Student: The target is a bacterial GYD domain-containing protein, and the site mixes lysines, arginines and a glutamate with small, nonpolar patches. How can an antibody Fv satisfy those charges while fitting closely around them?

Target sequence: MSTYILFGTYSQDALKKISPRRTAGAAALIKKHGGELKAGYALLGKVDIILIADFPDNAKAMKASIELTRQLGIGFQTAPAVSVEFFDNMMS

Starting Fv: VH: EVQLVESGGGLVQPGGSLRLSCAASGFSIKYSYMSWVRQAPGKGLEWVSVISLFGGTSYADSVKGRFTISRHNSKNTLYLQMNSLRAEDTAVYYCARIDLTGDVWGQGTTVTVSS VL: DIVMTQSPSFLSASVGDRVTITCRASQGIGYNLAWYQQKPGKAPKLLIYAADSLASGVPSRFSGSGSGTEFTLTISSLQPEDFATYYCQQETGSPPYTFGQGTKLEIK

Co-folded model of the target and the binder:
Amino acid sequence: MSTYILFGTYSQDALKKISPRRTAGAAALIKKHGGELKAGYALLGKVDIILIADFPDNAKAMKASIELTRQLGIGFQTAPAVSVEFFDNMMS
Amino acid sequence: EVQLVESGGGLVQPGGSLRLSCAASGFSIKYSYMSWVRQAPGKGLEWVSVISLFGGTSYADSVKGRFTISRHNSKNTLYLQMNSLRAEDTAVYYCARIDLTGDVWGQGTTVTVSS
Amino acid sequence: DIVMTQSPSFLSASVGDRVTITCRASQGIGYNLAWYQQKPGKAPKLLIYAADSLASGVPSRFSGSGSGTEFTLTISSLQPEDFATYYCQQETGSPPYTFGQGTKLEIK
């Protein structure tokens, strides 16, 4: 399992229909594709939402990101990530 | 097959306590948006409590301080601990998983608070 | 708390009729409204979410509309299985997520 950060930008339609159901739907879709949603944050700025999730590999993360975009109307860009602690150890 | 089954209802005196259980099958309750809703005899639906994806909880004012929602992930079970029960808590209690385009509801368990 | 008021509380109609039920919120809730159907002795069933989106498996004769404080559930041609009690529920970001008092739809 590797960590991914999903950076989301709302479409106009998605902005009209923000709801707790949509976050529940995101968690279910991530799980369907072999992942686990770990955290989510709404943001001020260019990106509207961040989801932090684990996936087994890039292919599963990519499929989940596309399905989330299709079903939620939130344009996701997804990046693999490691913790700062792991990064510091790796560079030491 | 996705299913929710409530249990733990019964007859209890005012001031008493009950713990309701909601056993989930066919899906994981971990990171599920779960709710309790009640319906008094002959009355409408009343939202009682919710537990969010990451464990945040909220309660209706009528039950705040007396009821506690929780889940046990390894048992795949949602709970409602009900303390200091009153006659007006008499109802059928439903648990539900709230999803994007559909819900899963249990059949309900009956709580009767009477002397 | 956001008070949800349904109108009418009781409605009598015939098979084939077009039926409209309204729900009014005491303050703006955007599109955060769900409609539920409940038959006696059964759990509620989701019909409409996000004010106007049809829930999975729900017949197309059901539709929802509205935003802000006024919302409508429409059944375009009543079927025998549609005689039930209908509830609106607001689902705006902060709980409580209050229900309307219900509308009982009976056969004429």

Tutor: We can explore that by comparing each step with the baseline, the best design so far. All structures and binding outcomes here are computational predictions, not measurements. H: and L: mark the antibody's heavy and light chains, each numbered sequentially, and residues without a prefix belong to the target.

Student: The first step is L:E91M, in CDR-L3. The glutamate lies against R21 and forms a salt bridge with it.

Tutor: This is expected to reduce affinity, so the baseline stays. No reliable pose emerges, leaving the new contacts unknown. Methionine has similar reach but no charge, which suggests that R21 needs its acidic partner.

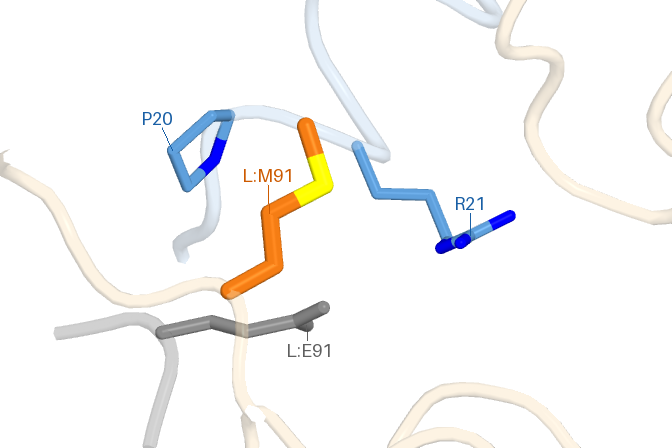
L:E91M near target P20 and R21; in the close-ups, the old side chain is gray, the new one orange and the target's residues blue. Each close-up shows one of several predicted models, with close polar atoms joined by dashes; the description keeps to bonds found in a majority of the models.

Student: What about H:S28T in CDR-H1, where serine only grazes K31?

Tutor: Affinity is expected to stay about the same, and the substitution is not kept. Threonine also just brushes K31, so its extra methyl group seems to add little.

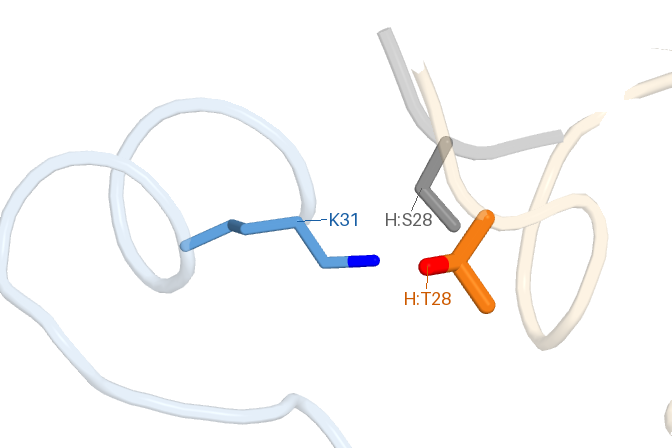
H:S28T beside target K31.

Student: Next is H:L100Q/L:N32H/L:E91Y. The CDR-H3 leucine rests on R21, the CDR-L1 asparagine skims I18 and S19, and the glutamate pairs with R21.

Tutor: The combination is expected to reduce affinity and is dropped. Its pose is too uncertain to read. Removing the acid again is a plausible cause, though the other substitutions may contribute.

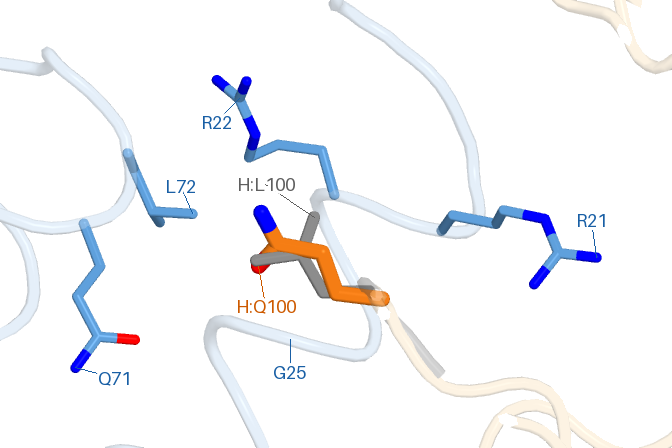
H:L100Q with target R21, R22, G25, Q71 and L72.

Student: And H:S28D/H:Y31L/H:F54R? The serine grazes K31, the tyrosine packs and hydrogen-bonds with E36, and the CDR-H2 phenylalanine covers L37, K38 and A39.

Tutor: These are expected to reduce affinity, again without a dependable pose, so the baseline holds. Arginine near K38 could be repelled, but the three effects cannot be separated.

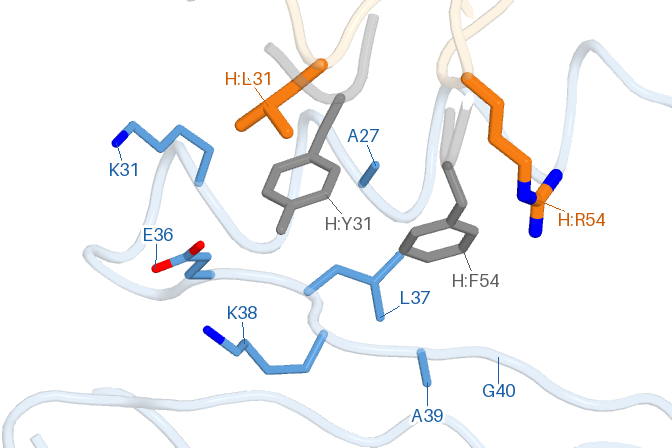
H:Y31L/H:F54R with target A27, K31 and E36 through G40.

Student: H:Y31N/L:Y97W replaces that same tyrosine at E36, along with a CDR-L3 tyrosine that hardly reaches P20.

Tutor: The pair is expected to enhance affinity and becomes the baseline. Tryptophan packs against P20, while asparagine only skims A27, K31, E36 and L37. H:Y33 gains contact with A24 as H:L53 loses it, L:N32 hydrogen-bonds to the I18 backbone, and L:E91 loses its packing against R21 but keeps the salt bridge. A broader ring plausibly suits proline, although neither substitution is tested alone.

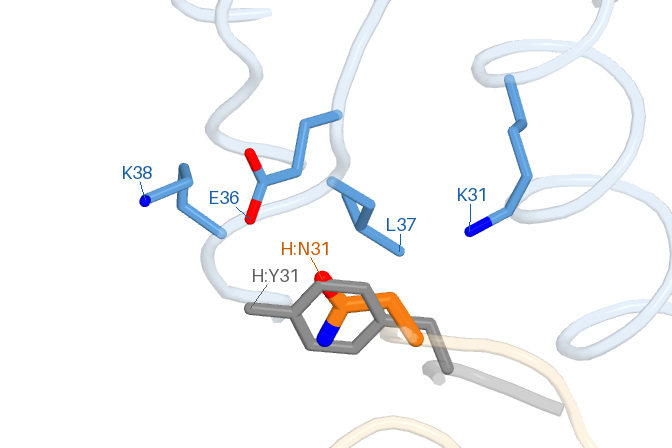
H:Y31N with target K31, E36, L37 and K38.

Student: What does H:L53F do? This CDR-H2 leucine now sits against T23 and A27.

Tutor: It is expected to reduce affinity, so leucine stays. Phenylalanine keeps only T23, and the bond from L:N32 to I18 disappears. The rigid ring may fit this helix face less well.

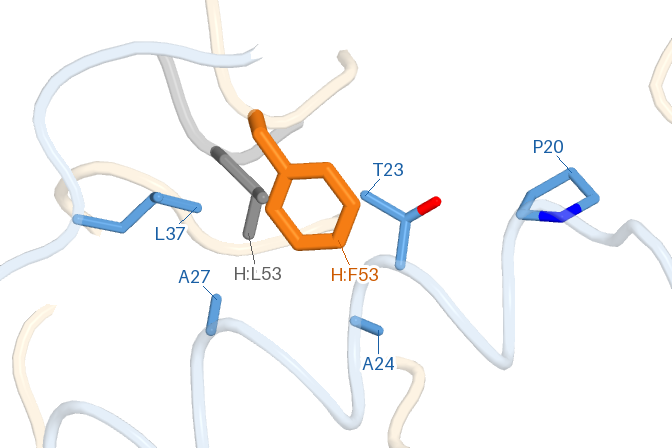
H:L53F with target P20, T23, A24, A27 and L37.

Student: Then comes H:S32L in CDR-H1, where serine makes only faint contact with K31.

Tutor: This one is expected to enhance affinity and is carried forward. Leucine lies across A27, A28 and K31, and H:N31 now hydrogen-bonds to E36 and the L37 backbone. The H:K30 salt bridge to E36 goes, as do the contacts of H:L53 with T23 and L:N32 with I18. Covering two alanines and probably the lysine's hydrocarbon stem seems to outweigh those losses.

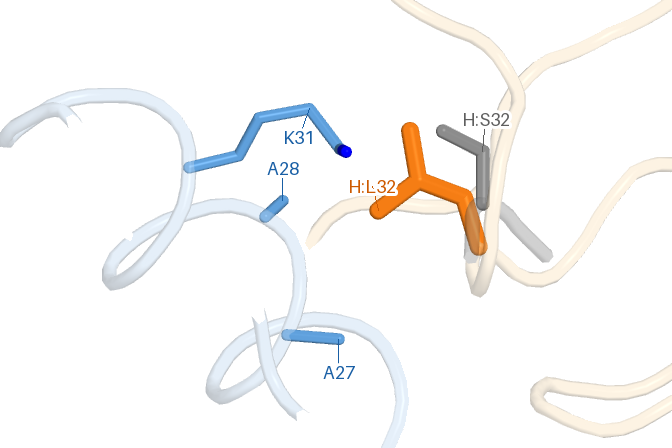
H:S32L with target A27, A28 and K31.

Student: How does H:L53F fare on this baseline, where the leucine packs only against A27?

Tutor: Here too it is expected to reduce affinity and is left out. The ring reaches A27 and L37, but H:F54 loses L37. The neighbouring rings may compete for one surface.

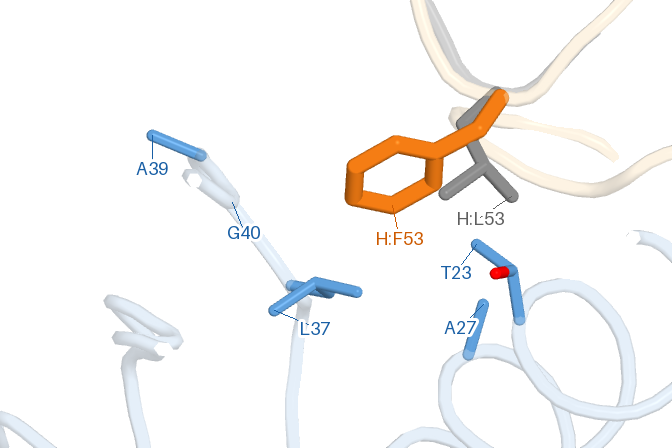
H:L53F with target T23, A27, L37, A39 and G40.

Student: Consider H:S28T/H:M34F/H:G102H. The serine now packs against K31, while the CDR-H1 methionine and CDR-H3 glycine have no lasting target contact.

Tutor: Together they are expected to enhance affinity, and all three join the baseline. Threonine hydrogen-bonds to K31, with one bond involving backbone. The other two still make no persistent contact, though they might shape their loops. Since H:S28T alone is neutral on the starting design, we cannot simply credit threonine.

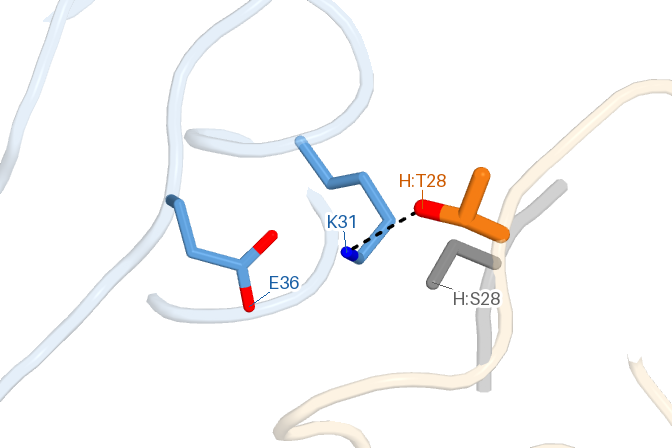
H:S28T with target K31 and E36.

Student: With those in place, what happens with H:L53F? Leucine still rests on A27.

Tutor: The substitution is again expected to reduce affinity, and leucine remains. The ring leaves A27 for L37 and A39. H:Y33 picks up T23, but H:F54 loses L37 and H:K30 stops packing against E36, which is consistent with crowding.

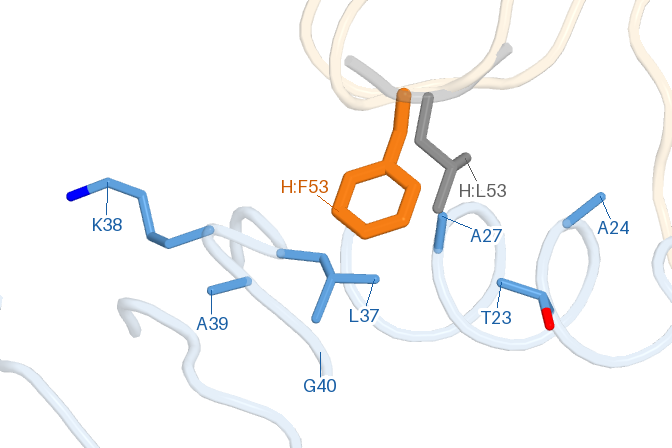
H:L53F with target T23, A24, A27 and L37 through G40.

Student: What about H:L53F/L:S53D/L:S94N? Besides the leucine on A27, it changes a CDR-L2 serine that brushes K17 and a CDR-L3 serine with no steady contact.

Tutor: This set is expected to reduce affinity and is discarded. Aspartate forms a salt bridge with K17, L:A50 gains a backbone hydrogen bond to that lysine, and asparagine finds no stable partner. Phenylalanine moves to T23 and L37, while H:F54 loses L37. Given its showing alone, the ring probably masks any benefit at K17.

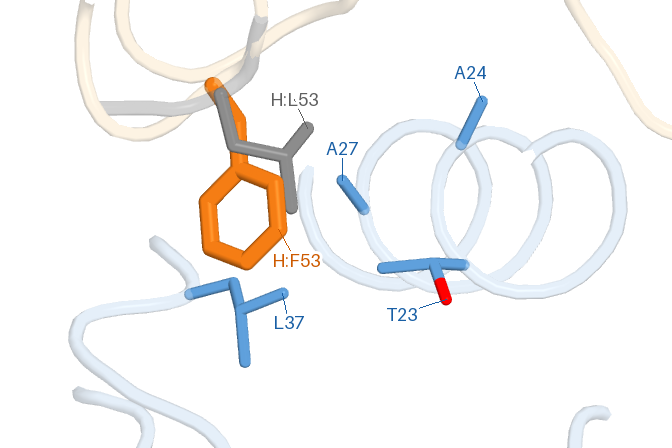
H:L53F with target T23, A24, A27 and L37.

Student: Next is H:L32V/L:Y31D/L:T92S. The leucine covers A27, A28 and K31, the CDR-L1 tyrosine lies against K16 and K17, and the CDR-L3 threonine grazes P20.

Tutor: These are expected to reduce affinity sharply, so none is kept. Valine barely reaches K31, and serine loses touch with the target. Aspartate keeps K17 and forms a salt bridge with R22, but gives up K16. H:K30 regains its salt bridge and H:L100 meets R22, while H:N31 loses its bond to E36, H:I98 leaves A24 and L:A50 leaves K17. The new charge pairs apparently cannot make up for so much lost packing.

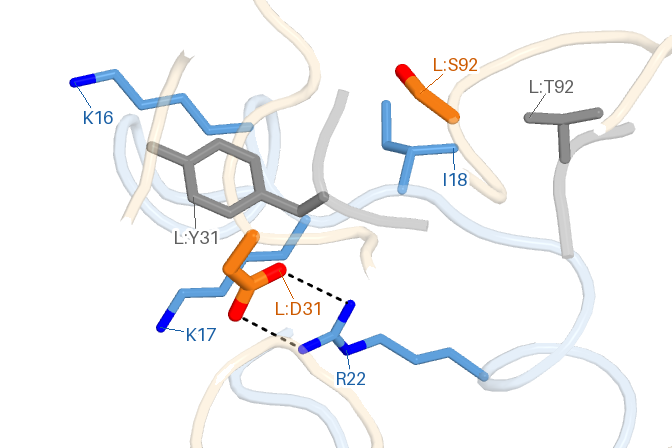
L:Y31D/L:T92S with target K16, K17, I18 and R22.

Student: H:D99A/H:D103L replaces two CDR-H3 aspartates. The first has a backbone hydrogen bond with R21, and the second a salt bridge.

Tutor: The pair is expected to reduce affinity, leaving the baseline unchanged. Alanine preserves the backbone bond, but leucine hardly touches R21, and H:L100 replaces H:I98 against that arginine. The missing salt bridge is the likeliest cause, though it is not isolated.

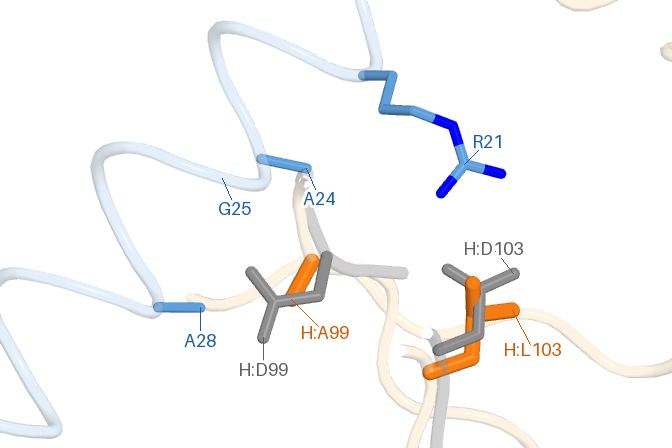
H:D99A/H:D103L with target R21, A24, G25 and A28.

Student: And H:F54L/L:G93Q? The ring spans L37 through A39, and the CDR-L3 glycine just brushes P20.

Tutor: They are expected to reduce affinity and are not adopted. Glutamine packs against P20 and hydrogen-bonds to the I18 backbone, but leucine only skims K38, and H:L53 loses A27. The strand probably needs the broad, flat ring.

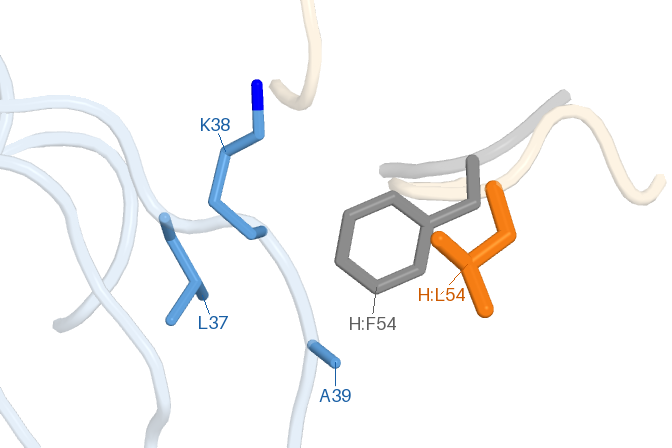
H:F54L with target L37, K38 and A39.

Student: What about H:L32S, putting serine back where leucine covers A27, A28 and K31?

Tutor: The reversal is expected to reduce affinity, so leucine stays. Serine hydrogen-bonds to K31, and the H:K30 salt bridge, the H:L53 contact with T23 and the L:N32 bond to I18 all return. However, H:T28 loses a bond to K31, H:N31 its bond to E36, and H:I98 its contact with A24. Leucine appears both to cover the helix and to position its neighbours.

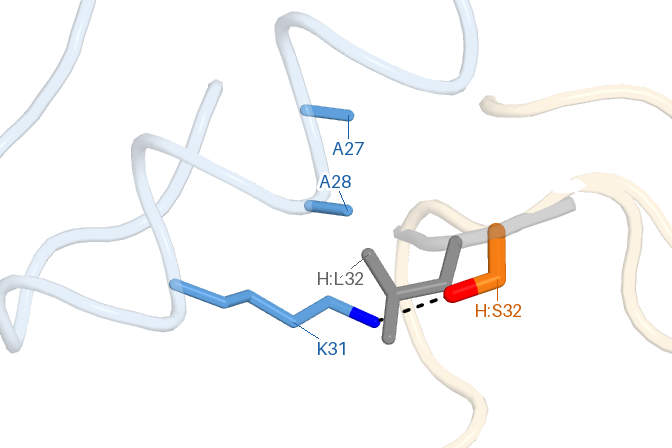
H:L32S with target A27, A28 and K31.

Student: How about H:F54R/L:N32P? The phenylalanine covers L37 through A39, and the asparagine lightly touches I18, S19 and P20.

Tutor: This pair is expected to reduce affinity greatly and is rejected. Arginine only grazes K38 and A39, while proline rests on S19. Packing is lost between H:K30 and E36, H:L53 and A27, and L:Y31 and K17. A positive charge beside K38 and a proline constraining CDR-L1 could each be responsible.

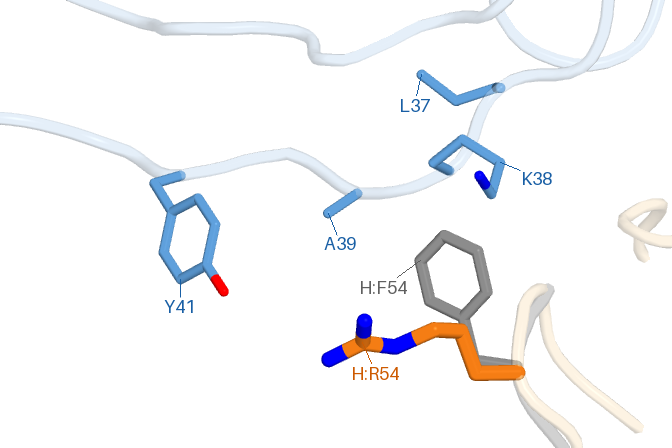
H:F54R with target L37, K38, A39 and Y41.

Student: Which design comes out best overall?

Tutor: The one carrying H:S28T/H:Y31N/H:S32L/H:M34F/H:G102H/L:Y97W. It is expected to have much higher affinity than the start, although its modelled interface is only moderately certain.

Final Fv: VH: EVQLVESGGGLVQPGGSLRLSCAASGFTIKNLYFSWVRQAPGKGLEWVSVISLFGGTSYADSVKGRFTISRHNSKNTLYLQMNSLRAEDTAVYYCARIDLTHDVWGQGTTVTVSS VL: DIVMTQSPSFLSASVGDRVTITCRASQGIGYNLAWYQQKPGKAPKLLIYAADSLASGVPSRFSGSGSGTEFTLTISSLQPEDFATYYCQQETGSPPWTFGQGTKLEIK

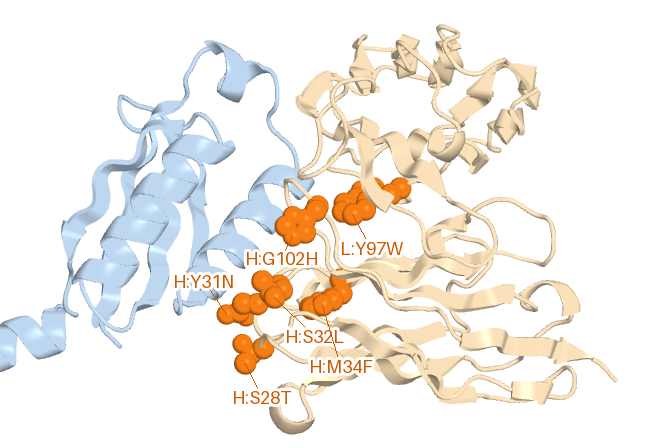
The whole final complex, with the target pale blue, the binder pale orange and side chains that differ from the start as orange spheres.

Student: So what does this target want from a binder?

Tutor: The predictions favor surrounding R21 with acids at L:E91 and H:D103, supported by a hydrogen bond from L:Y36 and packing from H:I98, L:L46 and L:Y49. On the helix face around A27 and A28, they favor leucines at H:32 and H:53, and over the L37 to A39 strand, an aromatic ring at H:54.

With less certain individual credit, they favor tryptophan at L:97 against P20, small polar groups at H:28 and H:31 for K31 and E36, and L:Y31 against K16 and K17, with L:D52 pairing with K17. They argue against removing the acids around R21, shrinking H:L32, putting phenylalanine at H:53, or giving up close packing to gain another salt bridge.